Interviewer: The target is the iron donor protein CyaY from Porticoccus: MTEIGFTQLADELMLSVEDAIEGSGLDIDYESTGGVLTLTIEAENSKVIVSRQRAMSQVWLAARSGGFYLDHHDQNWRCTTTGETFEALLNRVCREQGAGEQEVFERSNG

The starting minibinder is: MSEKEKEKREKQIEEIIQILKNFMKHAKDNLEKLEKEGASEDYIKKVEKEFMEQLLIIADILYKSMMEENQ

The predicted pose of the binder on its target:
């Protein structure tokens, strides 16, 4: 994957997070700068960080429970250690950090 | 600043430090994995440089967020 192609896919992922937050109605603020997307979960004033790492062609997610790397494969971003999709991983860490049981990305019942 | 506000700020600082520790741990683990797999020194240095640049960006964002909340 080219660095330009990776950057486009990673930026699309980060925009999808913003769109999903807006569609969810959750009280989560977000700010993006320099390839880093910062989420603030207002219930606990806790942070989740999402960033693109161009040299490794990976997306990194930092949460209270740990840091996670995601590779893009077959049109999905997947965590290299847990196998979770980015969406599942983001839902899980947000739930752990005070978002409650409502999910940022609506899960597919399939 | 009230004592309650000092406690809130201290908890915020602790969480920020934990996020940075998580990043540093993952960076270290990745660099160790690359060394064990026999990656070139040039590649390892490139990856290390990117980790350090990302750490500085993340730290700056978290610091600014803490400053804005206290304004």
């Amino acid at each position: 994957m080219t660095e330009i192609g990776f950057t486009q896919l990673a930026d699309e992922l980060m925009l999808s997070v913003e769109d999903a937050i807006e569609g969810s109605g959750l009280d989560i603020d977000y700010e993006s700068t320099g390839g880093v997307l910062t989420l603030t979960i207002e219930a606990e004033n806790s942070k989740v960080i999402v960033s693109r790492q161009r040299a490794m062609s990976q997306v990194w997610l930092a949460a209270r429970s740990g840091g996670f790397y995601l590779d893009h494969h077959d049109q999905n971003w997947r965590c290299t250690t847990t196998g979770e999709t980015f969406e599942a991983l983001l839902n899980r860490v947000c739930r752990e950090q005070g978002a409650g049981e409502q999910e940022v990305f609506e899960r597919s019942n399939g | 600043m009230s004592e309650k506000e000092k406690e809130k700020r201290e908890k915020q600082i602790e969480e920020i430090i934990q996020i940075l520790k998580n990043f540093m741990k993952h960076a270290k683990d990745n660099l160790e994995k690359l060394e064990k797999e026999g990656a070139s020194e040039d590649y390892i240095k490139k990856v290390e440089k990117e980790f350090m640049e990302q750490l500085l960006i993340i730290a700056d964002i978290l610091y600014k967020s803490m400053m804005e909340e206290n304004q």

Designer: All structures and effects on binding here are computed by a model, not measured.

Interviewer: In the binder's second helix, Y43 only grazes the target's A55. What does Y43F do?

Designer: The calculation favors it, and this variant becomes the template. F43 rests against target A55 and M56, and binder L34 also reaches M56. Losing the hydroxyl probably suits this small nonpolar patch.

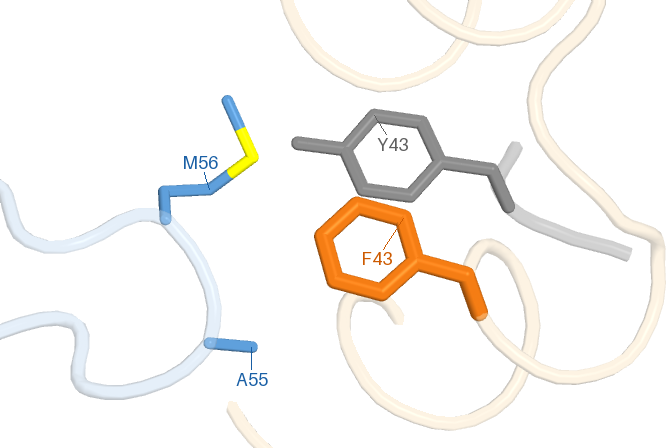
Y43F beside target A55 and M56, with the old side chain gray, the new one orange and target residues blue. In every panel, a dashed line is a polar contact in that particular model; the text goes by what most predictions agree on, which may be fewer bonds.

Interviewer: Binder E50 lies against target Q53 and R54, hydrogen-bonds to the backbone of R54 and A55, and forms a salt bridge with R54. How about E50I?

Designer: It is strongly disfavored, and the model cannot place the binder with confidence. Isoleucine offers neither charge nor side-chain hydrogen bonds, so an anchor is probably lost.

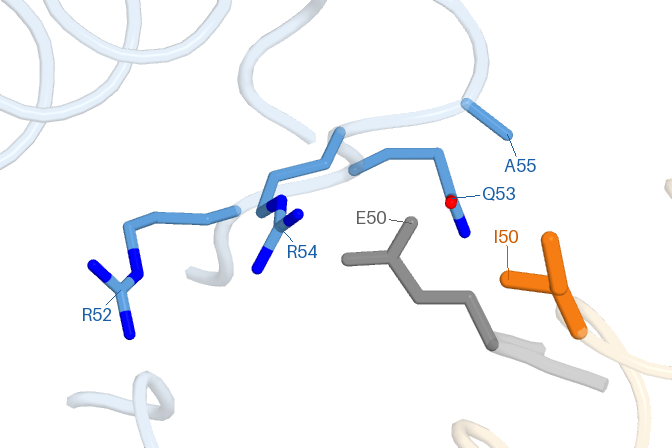
E50I with target R52, Q53, R54 and A55.

Interviewer: And E50H, putting a polar ring against that same target loop-like turn at R54 and A55?

Designer: The calculation is heavily against that too, again with no reliable pose. Polarity alone seems insufficient. A carboxylate can accept hydrogen bonds from backbone amides while pairing with arginine, and histidine is a poor substitute.

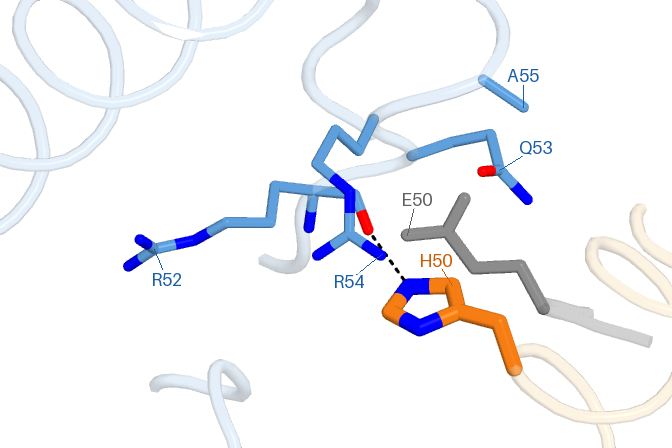
E50H with target R52, Q53, R54 and A55.

Interviewer: Further along that helix, I57 touches target G34 and V36. What happens with I57H?

Designer: It is disfavored. Histidine keeps both neighbors and adds a hydrogen bond to the backbone of target T33. That bond may not repay the cost of putting a polar ring against valine.

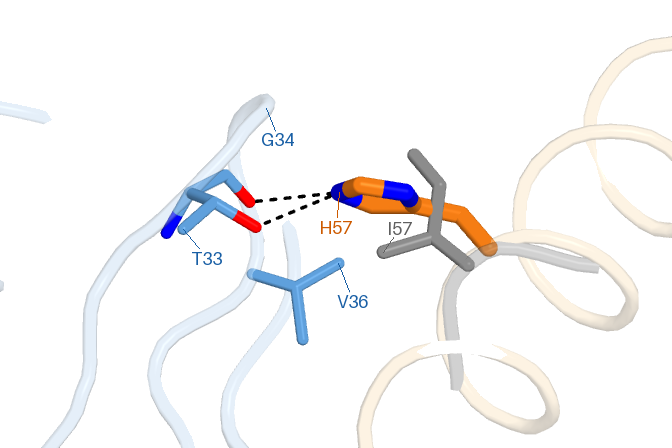
I57H with target T33, G34 and V36.

Interviewer: In the first helix, H26 sits against target W60 and Y69 and hydrogen-bonds to Y69. What about H26N?

Designer: This is strongly favored and becomes the template. N26 hydrogen-bonds to the backbone of target L61 and F68, nestling among W60, G67, F68 and Y69. Binder D29 and N30 gain contacts too. The compact amide, both a donor and an acceptor, seems well matched to these backbone groups.

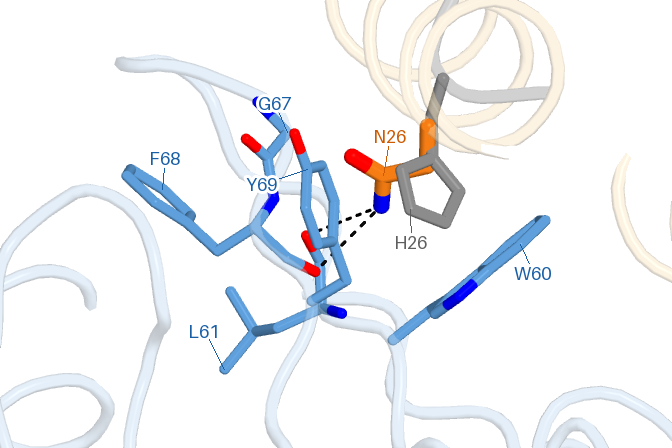
H26N with target W60, L61, G67, F68 and Y69.

Interviewer: Binder A27 touches target W60, and F43 touches A55. How do A27G and F43N fare together?

Designer: The calculation disfavors the pair. G27 scarcely reaches W60, N43 has no lasting contact, and binder N26 loses its bond to target F68. Both edits remove nonpolar surface, and glycine can loosen a helix, so either could be responsible.

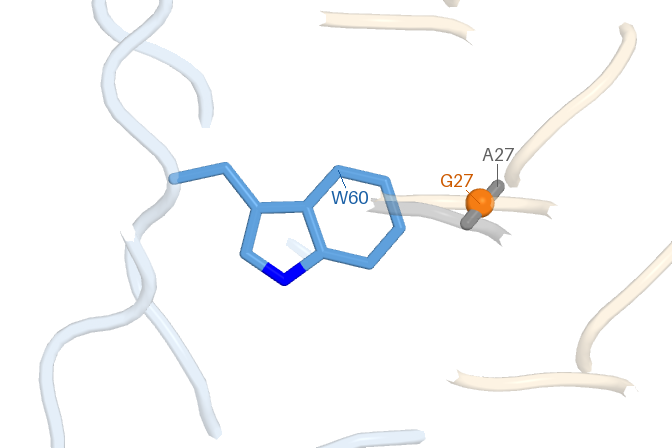
A27G beside target W60.

Interviewer: Binder I58 contacts target V36 and I49, while E69 hydrogen-bonds to N45. What comes of I58M with E69R?

Designer: This variant is disfavored too. M58 keeps I49 but loses V36, and R69 touches N45 without the hydrogen bond. Either loss could explain it.

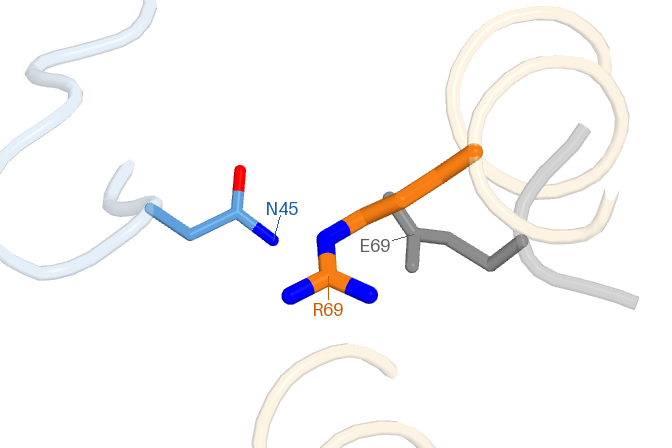
E69R near target N45, with the old binder laid onto the new pose.

Interviewer: Binder F23 lies against target W60, and S65 just brushes N45 and K47. What about F23H with S65R?

Designer: The calculation favors them, and both enter the template. H23 stays against W60. R65 forms salt bridges with the target's D29 and E42 and a hydrogen bond to T40, despite the like charge of K47 nearby. Reaching those acids is a plausible gain, but the edits aren't separated, and binder E15 also trades its salt bridge with target R64 for a bond to the K47 backbone.

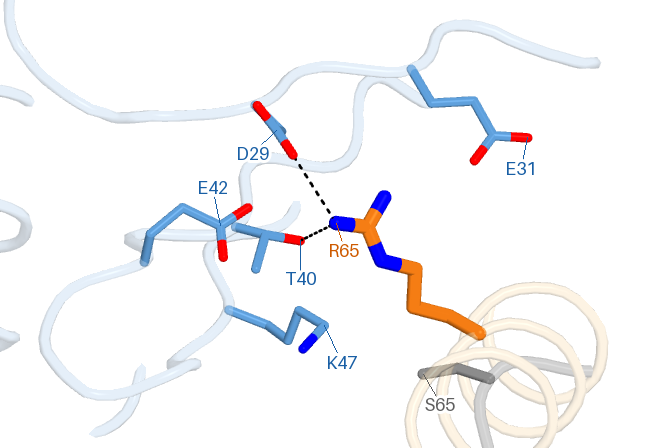
S65R with target D29, E31, T40, E42 and K47, with the old binder laid onto the new pose.

Interviewer: Binder K46 rests on target A55. What does K46W do?

Designer: It is sharply disfavored. Tryptophan still touches A55, but contacts shift elsewhere, with binder D29 losing its hydrogen bond to target Y69 and F51 leaving M56. The bulk may disturb the fit, and removing a positive charge near target E3 may also matter.

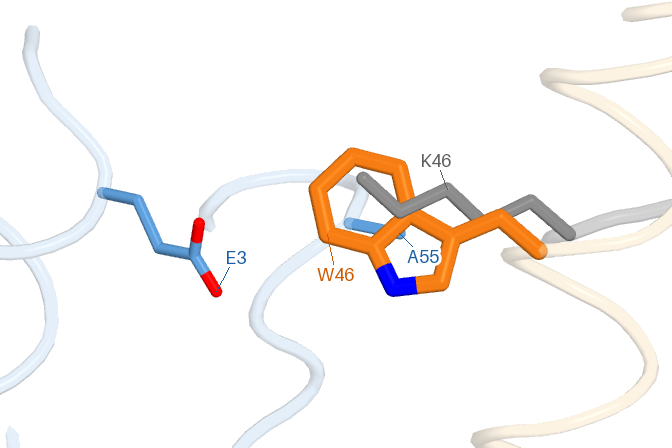
K46W with target E3 and A55.

Interviewer: Binder H23 touches target W60, while E69 has a hydrogen bond to N45 and a salt bridge with K47. How about restoring phenylalanine with H23F, alongside E69D?

Designer: The calculation prefers the template. F23 keeps W60, and D69 keeps the bond to N45 but loses the salt bridge, probably because it is shorter. With both changed, this doesn't establish that histidine beats phenylalanine.

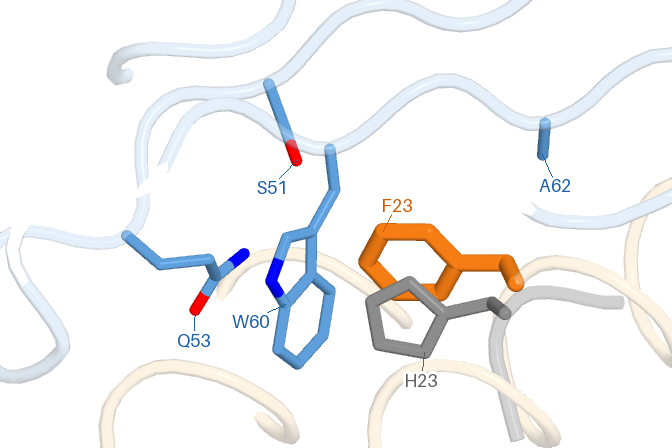
H23F with target S51, Q53, W60 and A62.

Interviewer: Binder N22 hydrogen-bonds to the backbone of target A63 and touches G66. What if N22I accompanies E69D, again changing the partner of target N45 and K47?

Designer: That is strongly disfavored. I22 contacts target A62 instead, D69 hardly reaches N45, and binder N26 loses its bond to the F68 backbone. A branched side chain may unsettle the nearby N26, though the blame can't be divided between the edits.

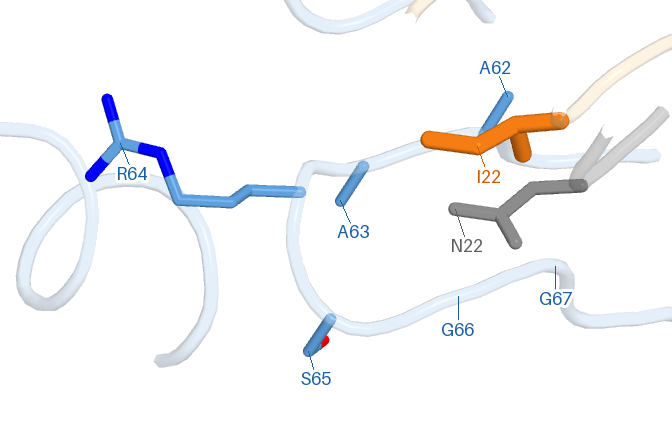
N22I with target A62, A63, R64, S65, G66 and G67.

Interviewer: Binder A27 touches target W60, and F51 spans Q53, M56 and W60. What happens with A27W and F51Q?

Designer: The calculation comes down hard against them. Both new residues touch W60, but Q51 lacks the contacts with Q53 and M56. Tryptophan may be too large, or glutamine may poorly replace a ring between the helices.

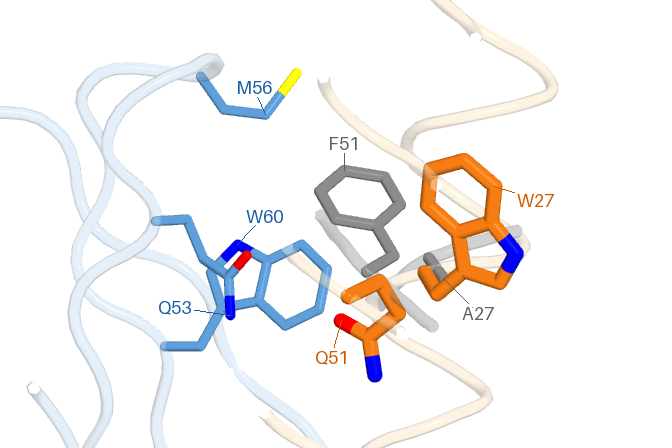
F51Q and A27W with target Q53, M56 and W60.

Interviewer: Back at binder H23, against target W60, what does H23W do alone?

Designer: It is disfavored. W23 keeps W60, reaches A62 and hydrogen-bonds to S51 on the target. However, binder E15, D29 and I61 each give up a contact, suggesting that the larger ring is accommodated at a cost elsewhere.

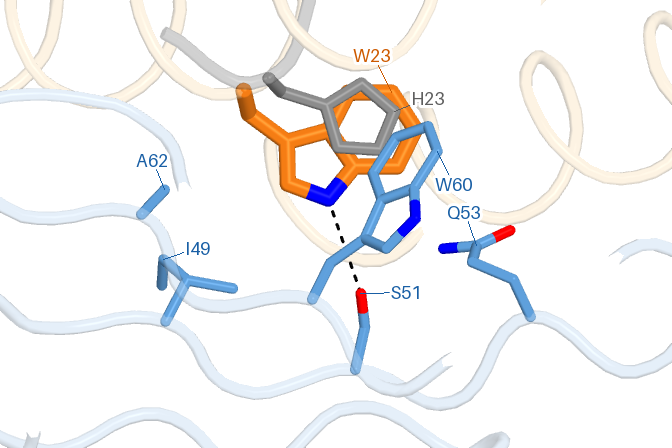
H23W with target I49, S51, Q53, W60 and A62.

Interviewer: With binder A27 against target W60 and I57 against V36, how do A27Y and I57L fare?

Designer: The pair is favored and carried into the template. Y27 lies against W60, L57 covers G34 as well as V36, and binder N26 regains its bond to the L61 backbone. Better nonpolar coverage may be the reason, although binder F51 loses its target contacts. Neither edit can take the credit alone.

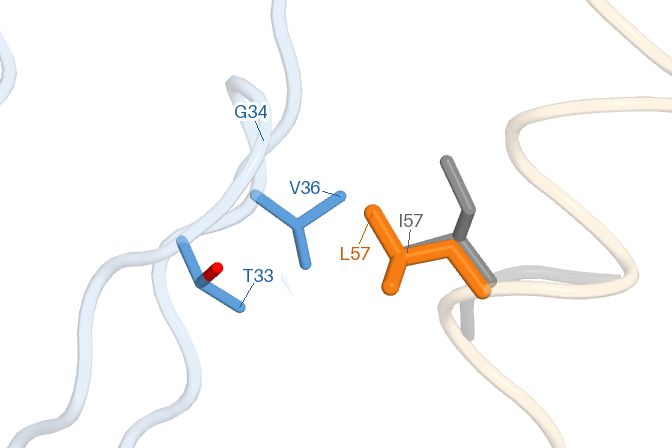
I57L with target T33, G34 and V36.

Interviewer: Binder E15 touches target S46 and hydrogen-bonds to the K47 backbone, and L34 touches M56. What about E15Q with L34I?

Designer: The calculation is about indifferent, so the template stays. Q15 keeps S46 without the hydrogen bond, and I34 keeps M56. Both positions seem to tolerate conservative edits, unless opposing effects cancel.

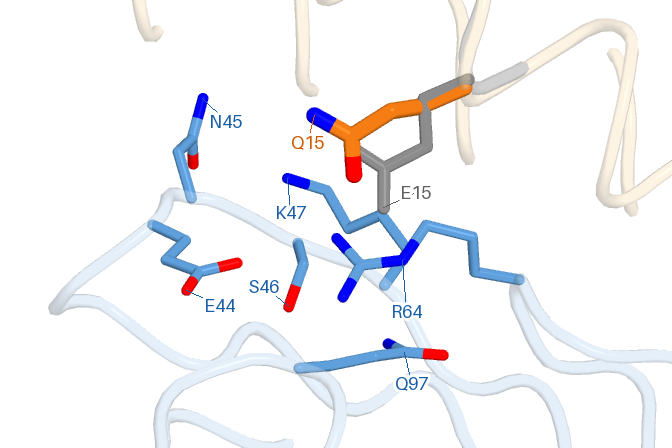
E15Q with target E44, N45, S46, K47, R64 and Q97.

Interviewer: And N22A, at the residue that bonds to the target's A63 backbone and touches G66?

Designer: It comes out roughly level and isn't adopted. A22 touches A62 and G66, while binder R65 gains a salt bridge with target E31. The asparagine's hydrogen bond looks dispensable, at least when the replacement is small.

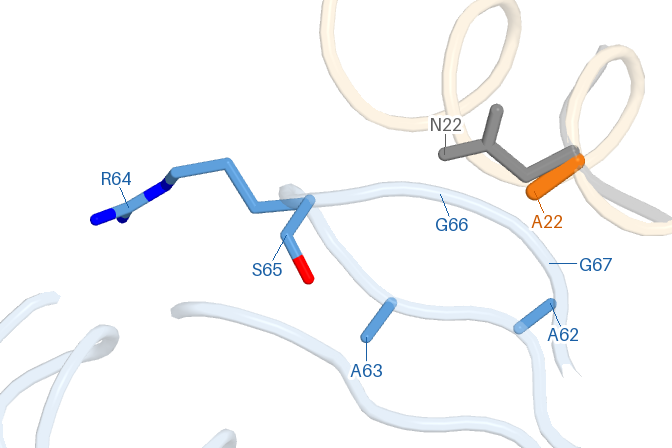
N22A with target A62, A63, R64, S65, G66 and G67.

Interviewer: Binder N26 bonds to the backbone of target L61 and F68, and F43 rests on A55 and M56. What do N26S and F43W do?

Designer: Together they are strongly disfavored. S26 hydrogen-bonds to W60 but loses the backbone bonds, and W43 bonds to the A55 backbone but leaves M56. Serine is probably too short to replace asparagine, though the tryptophan may contribute.

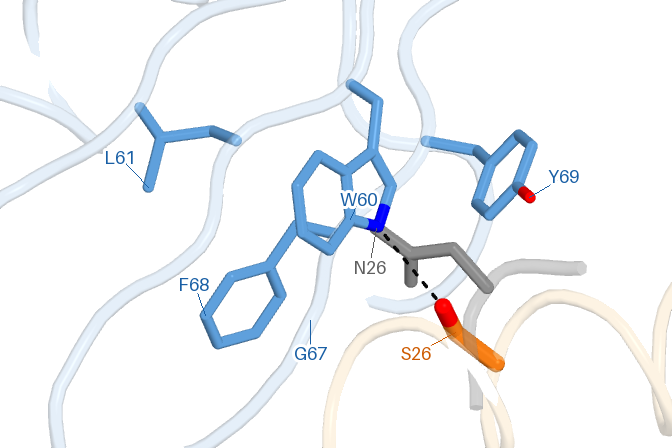
N26S with target W60, L61, G67, F68 and Y69.

Interviewer: What about N26Y alone, at that same site by target L61 and F68?

Designer: The calculation disfavors it. Y26 touches target Q53, Q58, W60 and Y69 and hydrogen-bonds to Q58, but the backbone bonds vanish, and binder I19 leaves target A62 and A63. Like histidine earlier, a ring seems unable to match the small amide's fit.

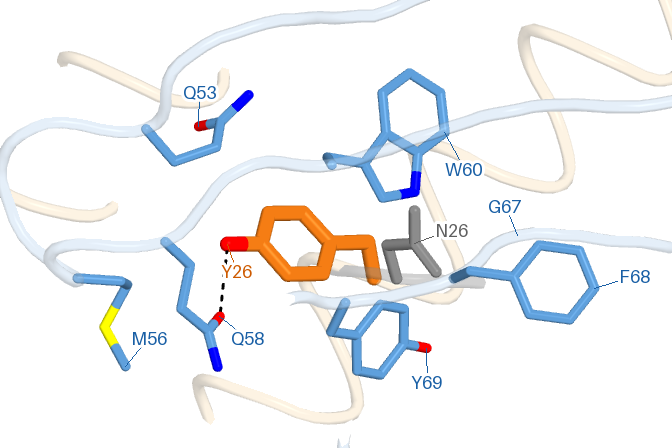
N26Y with target Q53, M56, Q58, W60, G67, F68 and Y69.

Interviewer: Binder Q54 hydrogen-bonds to the backbone of target G34. How does Q54I fare?

Designer: It makes little difference, and the template is kept. I54 only skims target V36, S51, R52 and Q53. The lost bond may contribute little, or those light contacts may offset it.

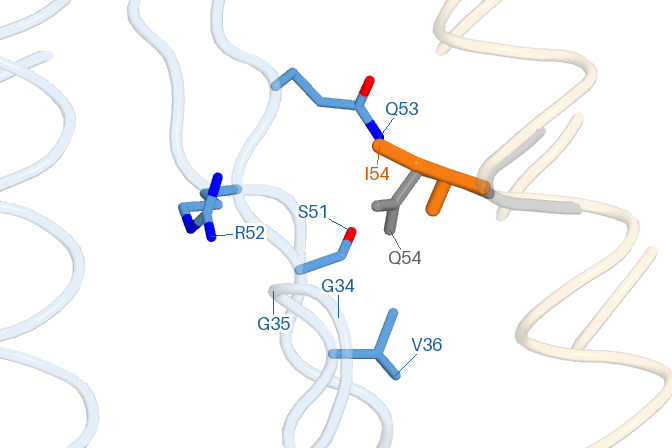
Q54I with target G34, G35, V36, S51, R52 and Q53.

Interviewer: Which design is best overall?

Designer: The template carrying F23H, H26N, A27Y, Y43F, I57L and S65R. The calculation strongly favors it over the start and predicts its interface with confidence. Its sequence is: MSEKEKEKREKQIEEIIQILKNHMKNYKDNLEKLEKEGASEDFIKKVEKEFMEQLLLIADILYKRMMEENQ

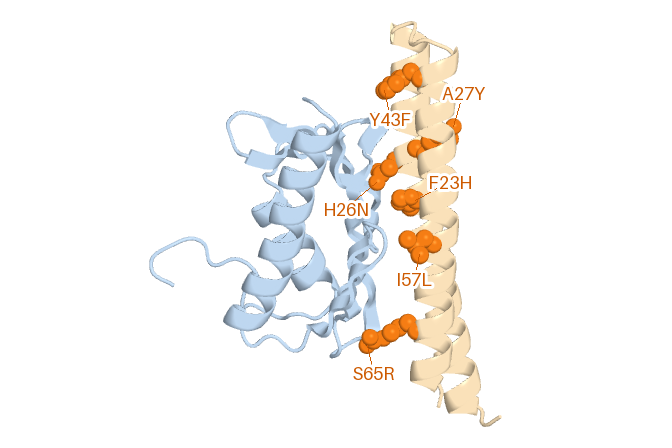
The final complex, with the target pale blue, the binder pale orange and side chains that differ from the start as orange spheres.

Interviewer: So what does this target want from a binder?

Designer: Most clearly, the predictions favor polar side chains fitted to the target's backbone. Binder position 26 wants asparagine for L61 and F68, and position 50 wants glutamate for R54 and A55.

Around these, they favor nonpolar coverage: phenylalanine at binder 43 against target A55 and M56, and aliphatic residues at 57, 58, 61 and 62 over the surface around V36 and I49. Target W60 is met by binder H23 and Y27, while binder R65 pairs with target D29 and E42, and binder E69 with K47. The evidence for these particular choices at 23, 27, 57, 58, 65 and 69 comes largely from paired edits, so it is less certain. Binder positions 15, 22, 34 and 54 allow some latitude.

The predictions argue against replacing E50 or N26, putting tryptophan at 23 or 46, and putting histidine at 57. New hydrogen bonds appear in several disfavored variants, so an added contact is worth pursuing only if the surrounding fit survives.